Designing a minibinder for a mobilization protein

The target is a mobilization protein from the bacterial family Desulfovibrionaceae, possibly just one domain of it. The site is mostly helical, with nonpolar side chains flanked by charged and polar ones. Every structure and binding effect described here is a computed prediction, and nothing has been measured.

Target sequence: MKRKDSGQSRFAARRTVRLTAAEEANLRDQAERAGLNVAEYMRRRIFGGRPITAKTDSQTIRELRRLGGLLKHHFAAVRAAGNPRSLEEMNATMSAIRQTIETLSNPS

Starting binder, 70 residues: MSLEELIRAVDRLERAPFRGGPEFQQEILEVIRYLVERAISTDDPEEQRILFRLIPRMVKLLARSYEASQ

Computed backbone of the complex, before any changes:
Amino acid sequence: MKRKDSGQSRFAARRTVRLTAAEEANLRDQAERAGLNVAEYMRRRIFGGRPITAKTDSQTIRELRRLGGLLKHHFAAVRAAGNPRSLEEMNATMSAIRQTIETLSNPS
Amino acid sequence: MSLEELIRAVDRLERAPFRGGPEFQQEILEVIRYLVERAISTDDPEEQRILFRLIPRMVKLLARSYEASQ
Repeated sequence: MKRKDSGQSRFAARRTVRLTAAEEANLRDQAERAGLNVAEYMRRRIFGGRPITAKTDSQTIRELRRLGGLLKHHFAAVRAAGNPRSLEEMNATMSAIRQTIETLSNPS
Repeated sequence: MSLEELIRAVDRLERAPFRGGPEFQQEILEVIRYLVERAISTDDPEEQRILFRLIPRMVKLLARSYEASQ
């Protein structure tokens, strides 16, 4: 199938990165093993999976605290109604969240 | 996500051979989010009971994944 090199019209931008000789050799070897040219290999590595995101223990701790608060707020009415089974299940869940937050806050 | 999909996701994560790394940790956290959101929105007491058994399992798996990364 011929594409009259409208391949340029697929791409609106270019960015460059400098490589050491060792990095370039490694990159070429990886692309060759994958059966791809270097540019296509780089694109697959960058866009072929989940994006890299900044993940810190503080982001995860904040999310766990938010989710724990949602559970606690939702089950306030259950506590008022005196349902002991739901209270036991909620307490066990909240204990697990608290313990995990402590683990993430105190890395060994 | 349906309850069945959530159960399958929990089973997949608990059976995964790799237990560390930020991608795995993010998957666990996302499943926890879906479980919690479902637990507070469902009207079915049996479904709610199942979800409350699943949430602690995933929260503890997340902690173990972080410990394995340290």

The binder meets the target with its second and third helices. Each round alters the parent sequence, the best design so far, and is judged against it. Changed residues always belong to the binder, and the residues they touch belong to the target.

Round 1 changes isoleucine 40 to valine and alanine 63 to arginine. Ile40, on helix 2, rests against Leu70, Leu71 and His74, and Ala63, on helix 3, against Thr100. The pair is predicted to be beneficial and enters the parent sequence. Val40 keeps Leu71 and His74, while Arg63 reaches Gln99, Thr100 and Thr103, hydrogen bonding to Gln99. That longer reach over a polar patch may help, though neither change is tested alone.

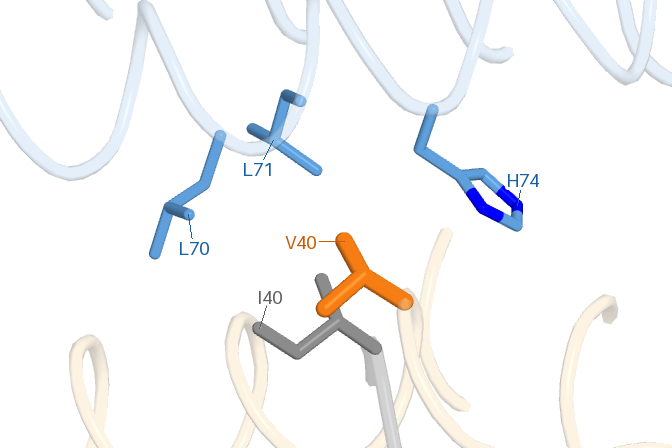
Isoleucine 40 to valine near Leu70, Leu71 and His74, with the old side chain gray, the new one orange and target residues blue. In every panel, a dashed line is a polar contact in that particular model; the text goes by what most predictions agree on, which may be fewer bonds.

Round 2 changes leucine 29 to arginine, arginine 33 to tyrosine, valine 36 to proline and glutamine 48 to lysine. Leu29 touches Thr60, Glu63 and Leu64, Arg33 and Val36 share Leu67, and Gln48 hydrogen bonds to His74. The set is predicted to be strongly deleterious, and no reliable complex emerges. Proline could disrupt helix 2, and a charge at 29 may suit Leu64 poorly.

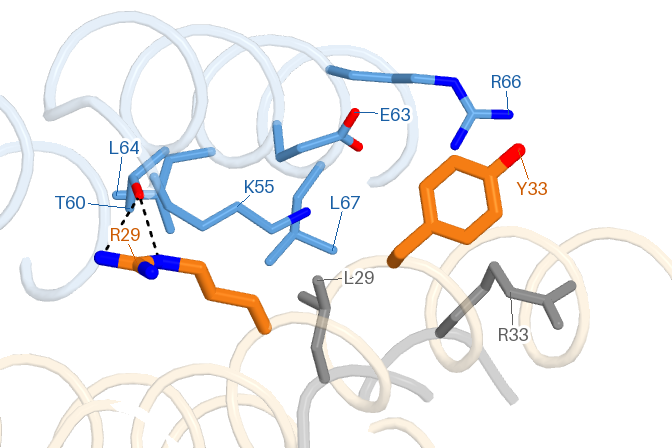
Leucine 29 to arginine and arginine 33 to tyrosine near Glu63, Leu64, Arg66 and Leu67.

Round 3 changes isoleucine 55 to valine, on helix 3 against Thr93, and glutamine 70 to tyrosine, at the binder's tip against Pro107. This is predicted to be deleterious. Val55 still meets Thr93, but Tyr70 finds no lasting partner and the binder's Arg63 loses its bond to Gln99. Slightly looser packing could be responsible.

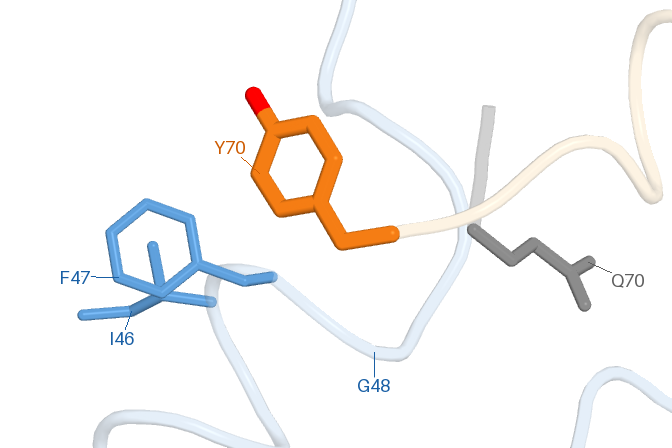
Glutamine 70 to tyrosine, overlaid near Ile46, Phe47 and Gly48.

Round 4 changes isoleucine 55 to tyrosine and proline 56 to asparagine. Both lie by Thr93, and Pro56 also grazes Ala96. The predicted effect is strongly deleterious. The binder docks differently, with Tyr55 against Leu64 and Gly68 and Asn56 brushing Arg65. The tyrosine ring may be too large for the original fit.

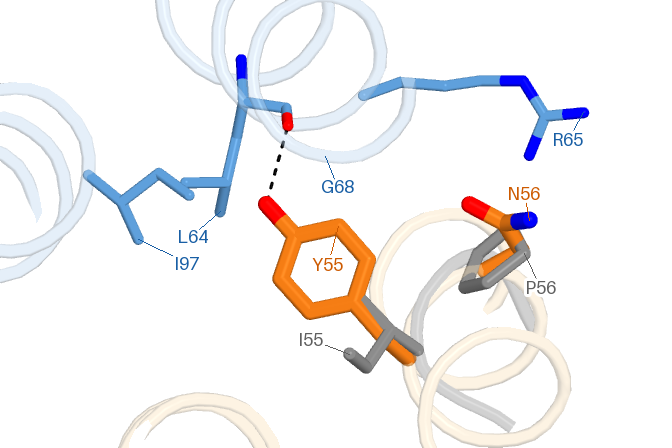
Isoleucine 55 to tyrosine and proline 56 to asparagine, overlaid near Leu64, Arg65 and Gly68.

Round 5 changes glutamine 48 to asparagine, phenylalanine 52 to histidine and glutamine 70 to aspartate. Gln48 bonds to His74, Phe52 lies against Leu71, His74 and Phe75, and Gln70 meets Pro107. Together they are predicted to be deleterious. Asn48 keeps its bond, but Asp70 only skims Pro107 and His52 retains just Phe75, so reduced packing is a plausible cause.

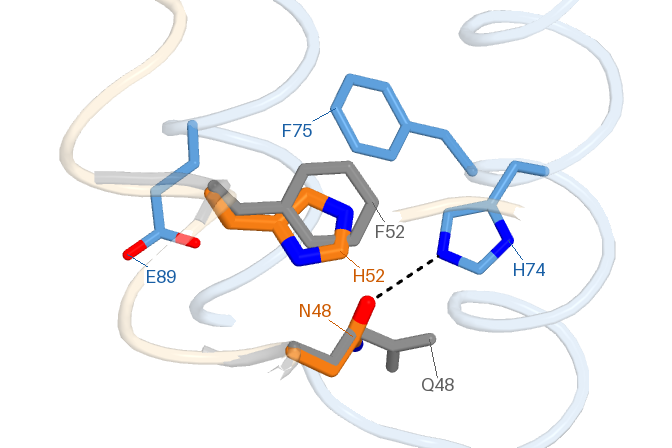
Phenylalanine 52 to histidine and glutamine 48 to asparagine, overlaid near His74, Phe75 and Glu89.

Round 6 changes glutamate 23 to lysine, leucine 29 to phenylalanine, isoleucine 32 to lysine and glutamate 67 to glutamine. Glu23 has no regular partner, Leu29 sits by Leu64, Ile32 grazes Leu67, and Glu67 touches Thr103. The combination is predicted to be strongly deleterious, leaving no trustworthy placement. Extra bulk and charge beside the target's leucines may be to blame.

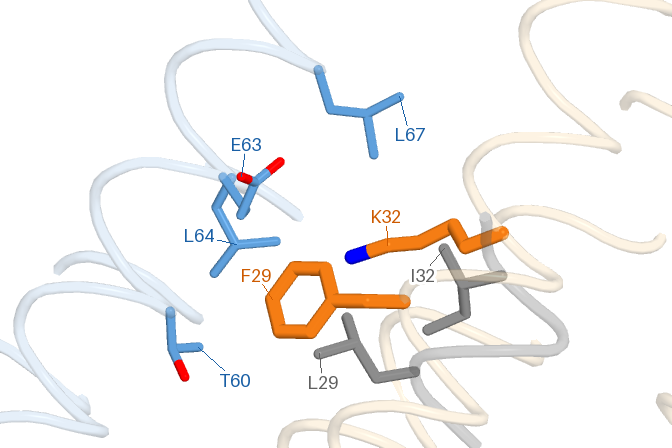
Leucine 29 to phenylalanine and isoleucine 32 to lysine near Thr60, Glu63, Leu64 and Leu67.

Round 7 changes leucine 29 to phenylalanine, lysine 60 to arginine and tyrosine 66 to phenylalanine. Leu29 covers Thr60, Glu63 and Leu64, Lys60 skims Ala96, and Tyr66 lies on Leu104 while hydrogen bonding to Asp57. The outcome is predicted to be strongly deleterious. Phe29 trades Thr60 for Leu67, Arg60 stays peripheral, and Phe66 cannot bond to Asp57. Phe29 has now appeared in two large setbacks, suggesting a ring fits poorly there.

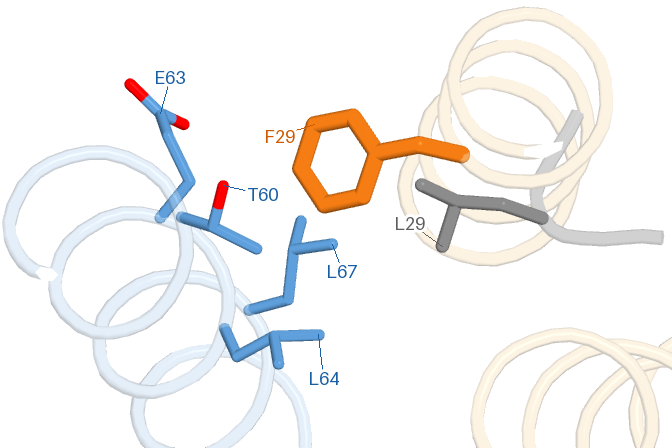
Leucine 29 to phenylalanine near Thr60, Glu63, Leu64 and Leu67.

Round 8 changes glutamate 37 to isoleucine and leucine 62 to glutamate. Glu37, on helix 2, forms a salt bridge with Arg66, and Leu62, on helix 3, spans Leu64 and Thr100. These are predicted to be strongly deleterious. The binder shifts, the salt bridge disappears, and Glu62 touches only Thr60. Burying a carboxylate beside Leu64 would probably be costly.

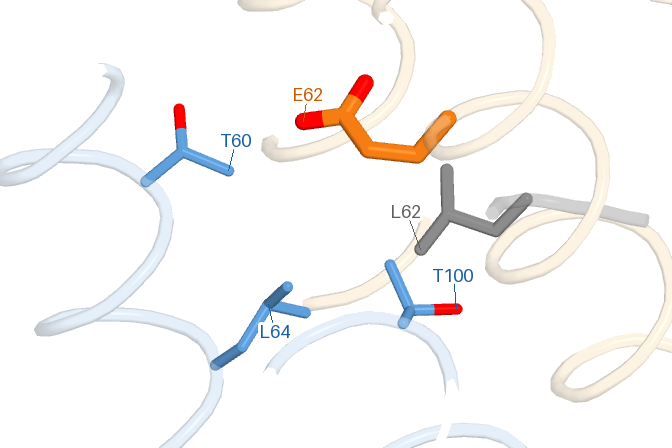
Leucine 62 to glutamate near Thr60, Leu64 and Thr100.

Round 9 changes valine 59 to leucine and tyrosine 66 to valine. Val59 sits by Ala96, Ile97 and Thr100, and Tyr66 by Asp57 and Leu104. The result is predicted to be neutral, so the parent sequence stays. Leu59 keeps the same neighbors, and Val66 touches Thr103 and Leu104. The bond to Asp57 appears dispensable, at least in this combination.

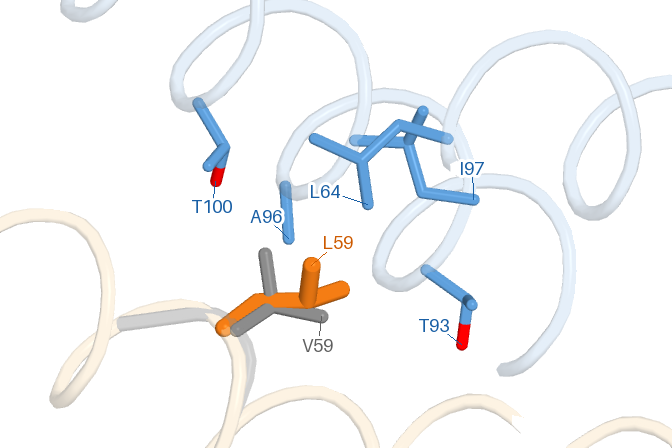
Valine 59 to leucine, overlaid near Ala96, Ile97 and Thr100.

Round 10 changes glutamate 37 to arginine and tyrosine 66 to glutamate, altering the partners of the target's Arg66 and Asp57. The pair is predicted to be deleterious. Arg37 now faces a positive charge, and Glu66 keeps Leu104 but loses Asp57. Charge repulsion could contribute at either position.

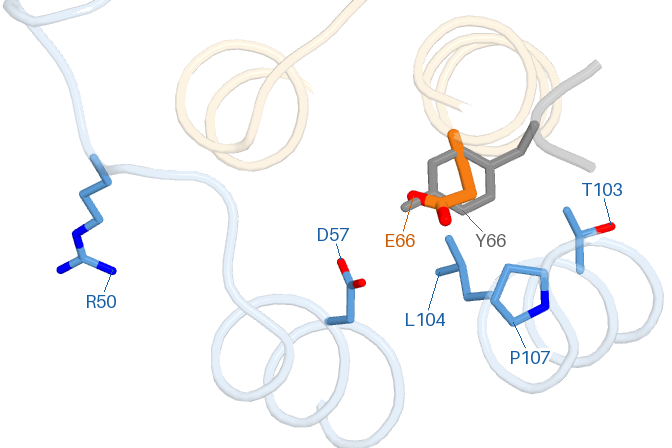
Tyrosine 66 to glutamate near Asp57, Thr103 and Leu104.

Round 11 changes glutamine 48 to asparagine and valine 59 to alanine. Gln48 bonds to His74, and Val59 touches Ala96 and Ile97, with a backbone hydrogen bond to Thr100. This is predicted to be beneficial, and both changes carry forward. Asn48 switches its bond to Arg85, in a target loop, while Ala59 keeps valine's contacts. The new bond might help, but Asn48 also appeared in round 5, and the contacts offer no clear explanation.

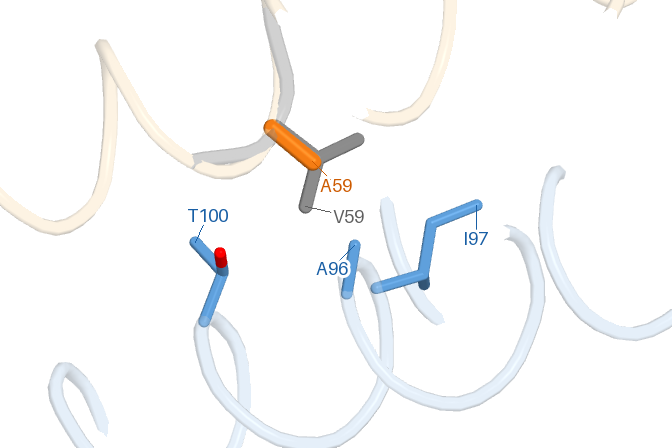
Valine 59 to alanine, overlaid near Ala96, Ile97 and Thr100.

Round 12 changes isoleucine 32 to glutamate, glutamate 37 to lysine, alanine 39 to leucine and valine 40 to lysine, all on helix 2. Ile32 grazes Leu67, Glu37 pairs with Arg66, Ala39 skims His74, and Val40 meets Leu71 and His74. The prediction is strongly deleterious, with no dependable docking. Placing charges beside leucines and a lysine opposite Arg66 probably spoils this face.

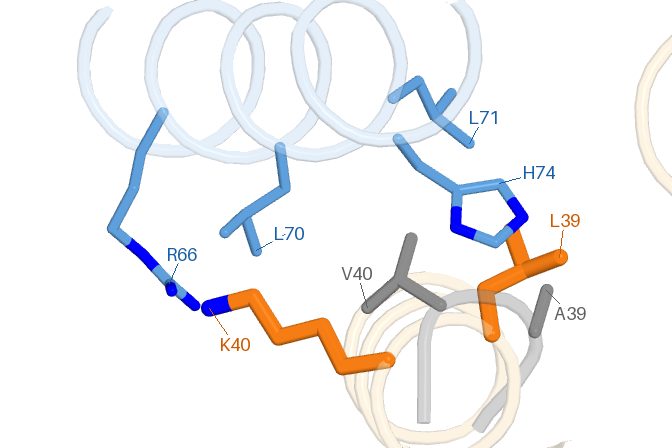
Valine 40 to lysine and alanine 39 to leucine, overlaid near Leu70, Leu71 and His74.

Round 13 changes glutamine 26 to aspartate, asparagine 48 to glutamate and tyrosine 66 to histidine. Gln26 has no consistent contact, Asn48 bonds to Arg85, and Tyr66 meets Asp57 and Leu104. The trio is predicted to be beneficial and joins the parent sequence. Asp26 remains unpartnered, His66 stays on Leu104, and Glu48 hydrogen bonds to His74. A negative charge near Arg85 may be useful.

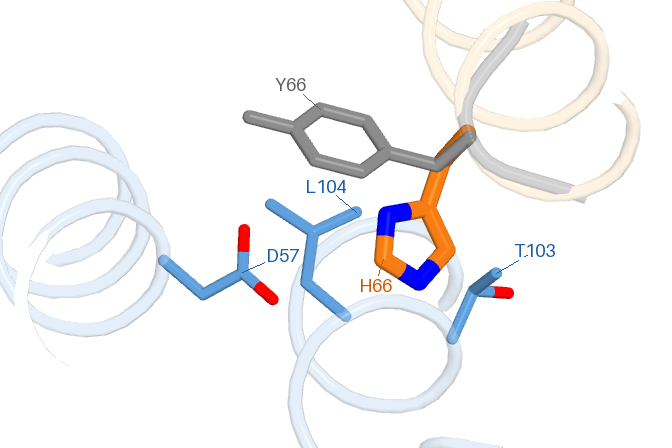
Tyrosine 66 to histidine, overlaid near Asp57, Thr103 and Leu104.

Round 14 changes proline 22 to lysine, tyrosine 34 to alanine, phenylalanine 52 to lysine and proline 56 to valine. Pro22 grazes Ile52, Tyr34 lacks a stable contact, Phe52 touches Leu71, His74 and Thr93, and Pro56 touches Ala96. All four together are predicted to be beneficial and are kept. Lys22 reaches Thr56, Ala34 stays clear, and Val56 covers Thr93 and Ala96. Lys52 lies along Phe75 and forms a salt bridge with Glu89, while the binder's Ile55 gains Leu71 and Ile97. Removing a proline may also steady helix 3, but the credit cannot be divided.

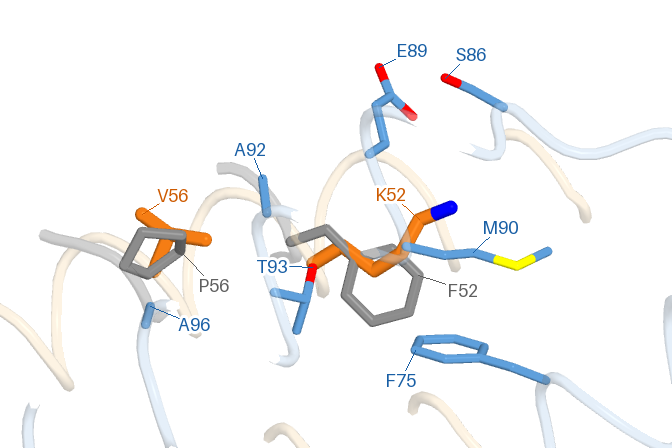
Phenylalanine 52 to lysine and proline 56 to valine near Phe75, Glu89, Thr93 and Ala96.

Round 15 changes leucine 29 to methionine, arginine 33 to histidine and arginine 53 to alanine. Leu29 touches Thr60, Glu63 and Leu64, Arg33 rests on Leu67, and Arg53 pairs with Glu89. The net effect is predicted to be neutral, and nothing is adopted. Flexible Met29 keeps leucine's contacts, and His33 adds a hydrogen bond to Glu63, perhaps offsetting the salt bridge lost at 53.

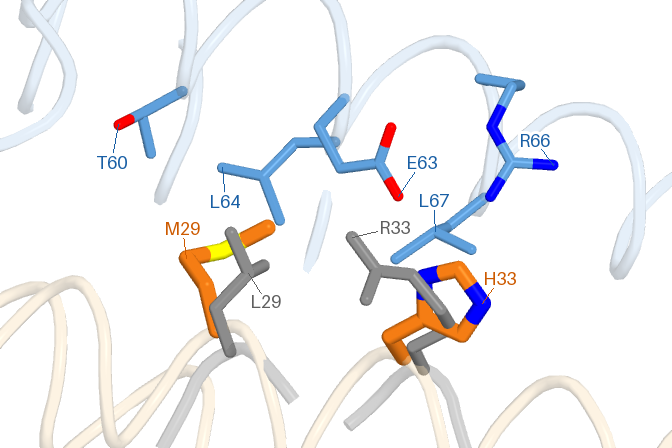
Leucine 29 to methionine and arginine 33 to histidine near Glu63, Leu64 and Leu67.

Round 16 changes valine 40 to glutamine, glutamate 48 to glutamine and valine 56 to phenylalanine. Val40 meets Leu70, Leu71 and His74, Glu48 bonds to His74 and now forms a salt bridge with Arg85, and Val56 covers Thr93 and Ala96. These are predicted to be strongly deleterious, yielding no credible complex. Polarity at 40, lost charge at 48 or crowding at 56 could each matter.

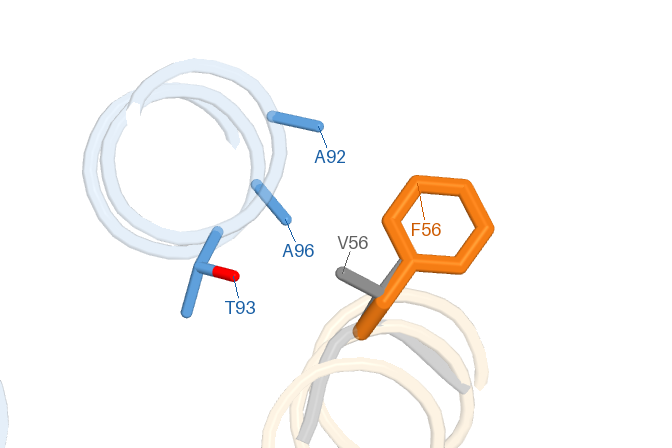
Valine 56 to phenylalanine, overlaid near Ala92, Thr93 and Ala96.

Round 17 changes isoleucine 32 to valine, arginine 33 to methionine and glutamate 48 to glutamine. Ile32 brushes Leu64 and Leu67, Arg33 lies on Leu67, and Glu48 links His74 and Arg85. This set too is predicted to be strongly deleterious, with placement uncertain. Gln48 is common to both recent setbacks, hinting that the salt bridge matters in this parent sequence, although earlier designs docked with glutamine there.

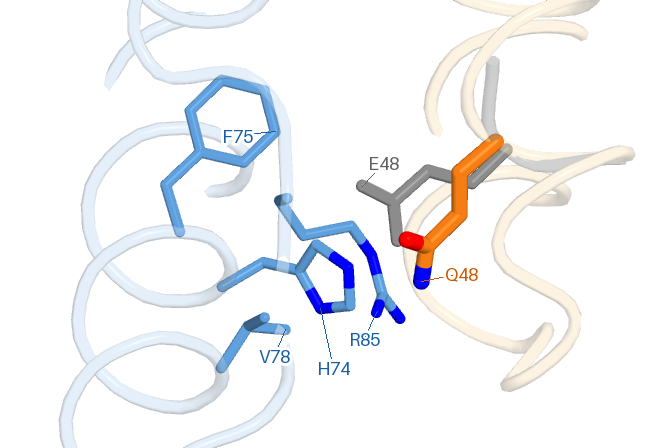
Glutamate 48 to glutamine, overlaid near His74, Phe75, Val78 and Arg85.

Round 18 changes leucine 62 to methionine and glutamate 67 to arginine. Leu62 spans Leu64 and Thr100, and Glu67 touches Thr103. The pair is predicted to be neutral and is not kept. Met62 meets Thr60 and Thr100, and Arg67 only grazes Thr103. Staying nonpolar may be why methionine is tolerated at 62.

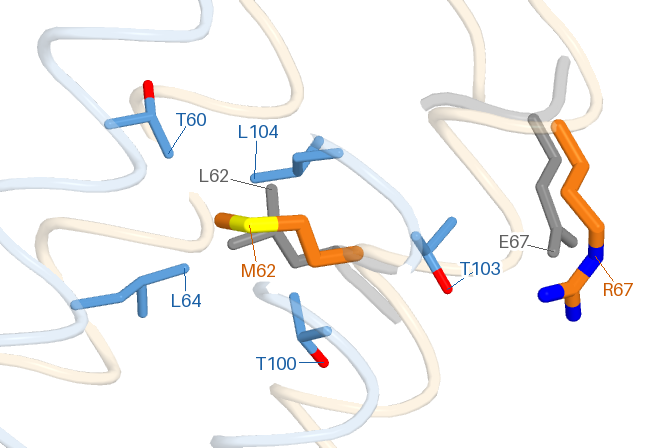
Leucine 62 to methionine and glutamate 67 to arginine near Thr60, Leu64, Thr100 and Thr103.

Round 19 changes lysine 52 to leucine and alanine 59 to leucine. Lys52 engages Phe75 and Glu89, and Ala59 sits by Ala96 and Thr100. The outcome is predicted to be neutral, leaving the parent sequence in place. Leu52 touches Phe75, Glu89, Met90 and Thr93, and Leu59 adds Ile97. The new packing may balance the lost salt bridge and the contacts given up by the binder's Val40 and Ile55.

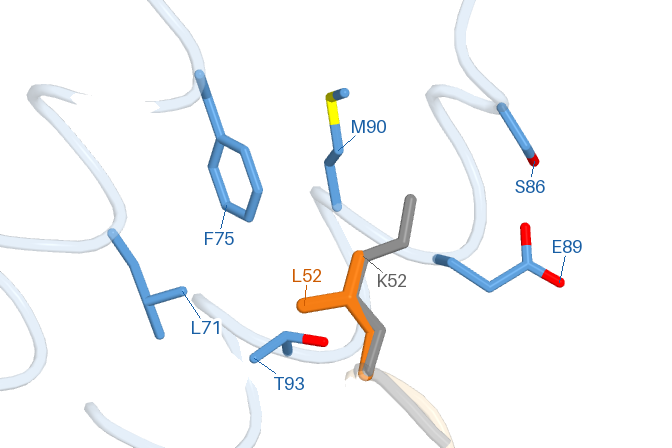
Lysine 52 to leucine near Phe75, Glu89, Met90 and Thr93.

The best design comes from round 14 and carries the changes from rounds 1, 11 and 13, with glutamate superseding asparagine at 48. It is predicted to bind far better than the starting binder, with a confidently modelled interface.

Final sequence: MSLEELIRAVDRLERAPFRGGKEFQDEILEVIRALVERAVSTDDPEEERILKRLIVRMAKLLRRSHEASQ

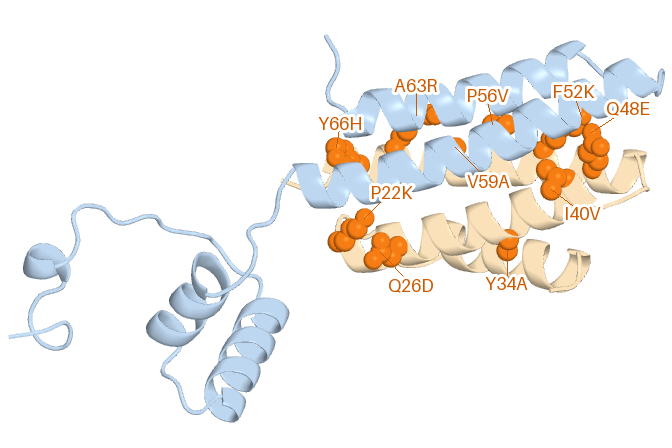
The whole final complex, with the target pale blue, the binder pale orange and side chains that differ from the start as orange spheres.

For this target, the predictions favor a center of modestly sized nonpolar side chains, though every lesson comes from grouped changes. Binder positions 29, 36 and 40 cover the target's Leu64, Leu67, Leu70 and Leu71, with leucine or methionine at 29 and valine at the other two. On helix 3, Ile55, Val56, alanine or leucine at 59, and leucine or methionine at 62 cover the strip from Thr93 to Thr100.

Around that center, the predictions favor glutamate at binder position 48 for His74 and Arg85, and arginine at 63 along Gln99, Thr100 and Thr103. The binder's Arg49, Lys52 and Arg53 pair with Glu89, although leucine also serves at 52, and His66 bonds to Asp57 while resting on Leu104. The predictions discourage aromatic rings at 29, 55 and 56, charges at 32, 40 and 62, proline at 36, and a positive residue at 37 facing the target's Arg66.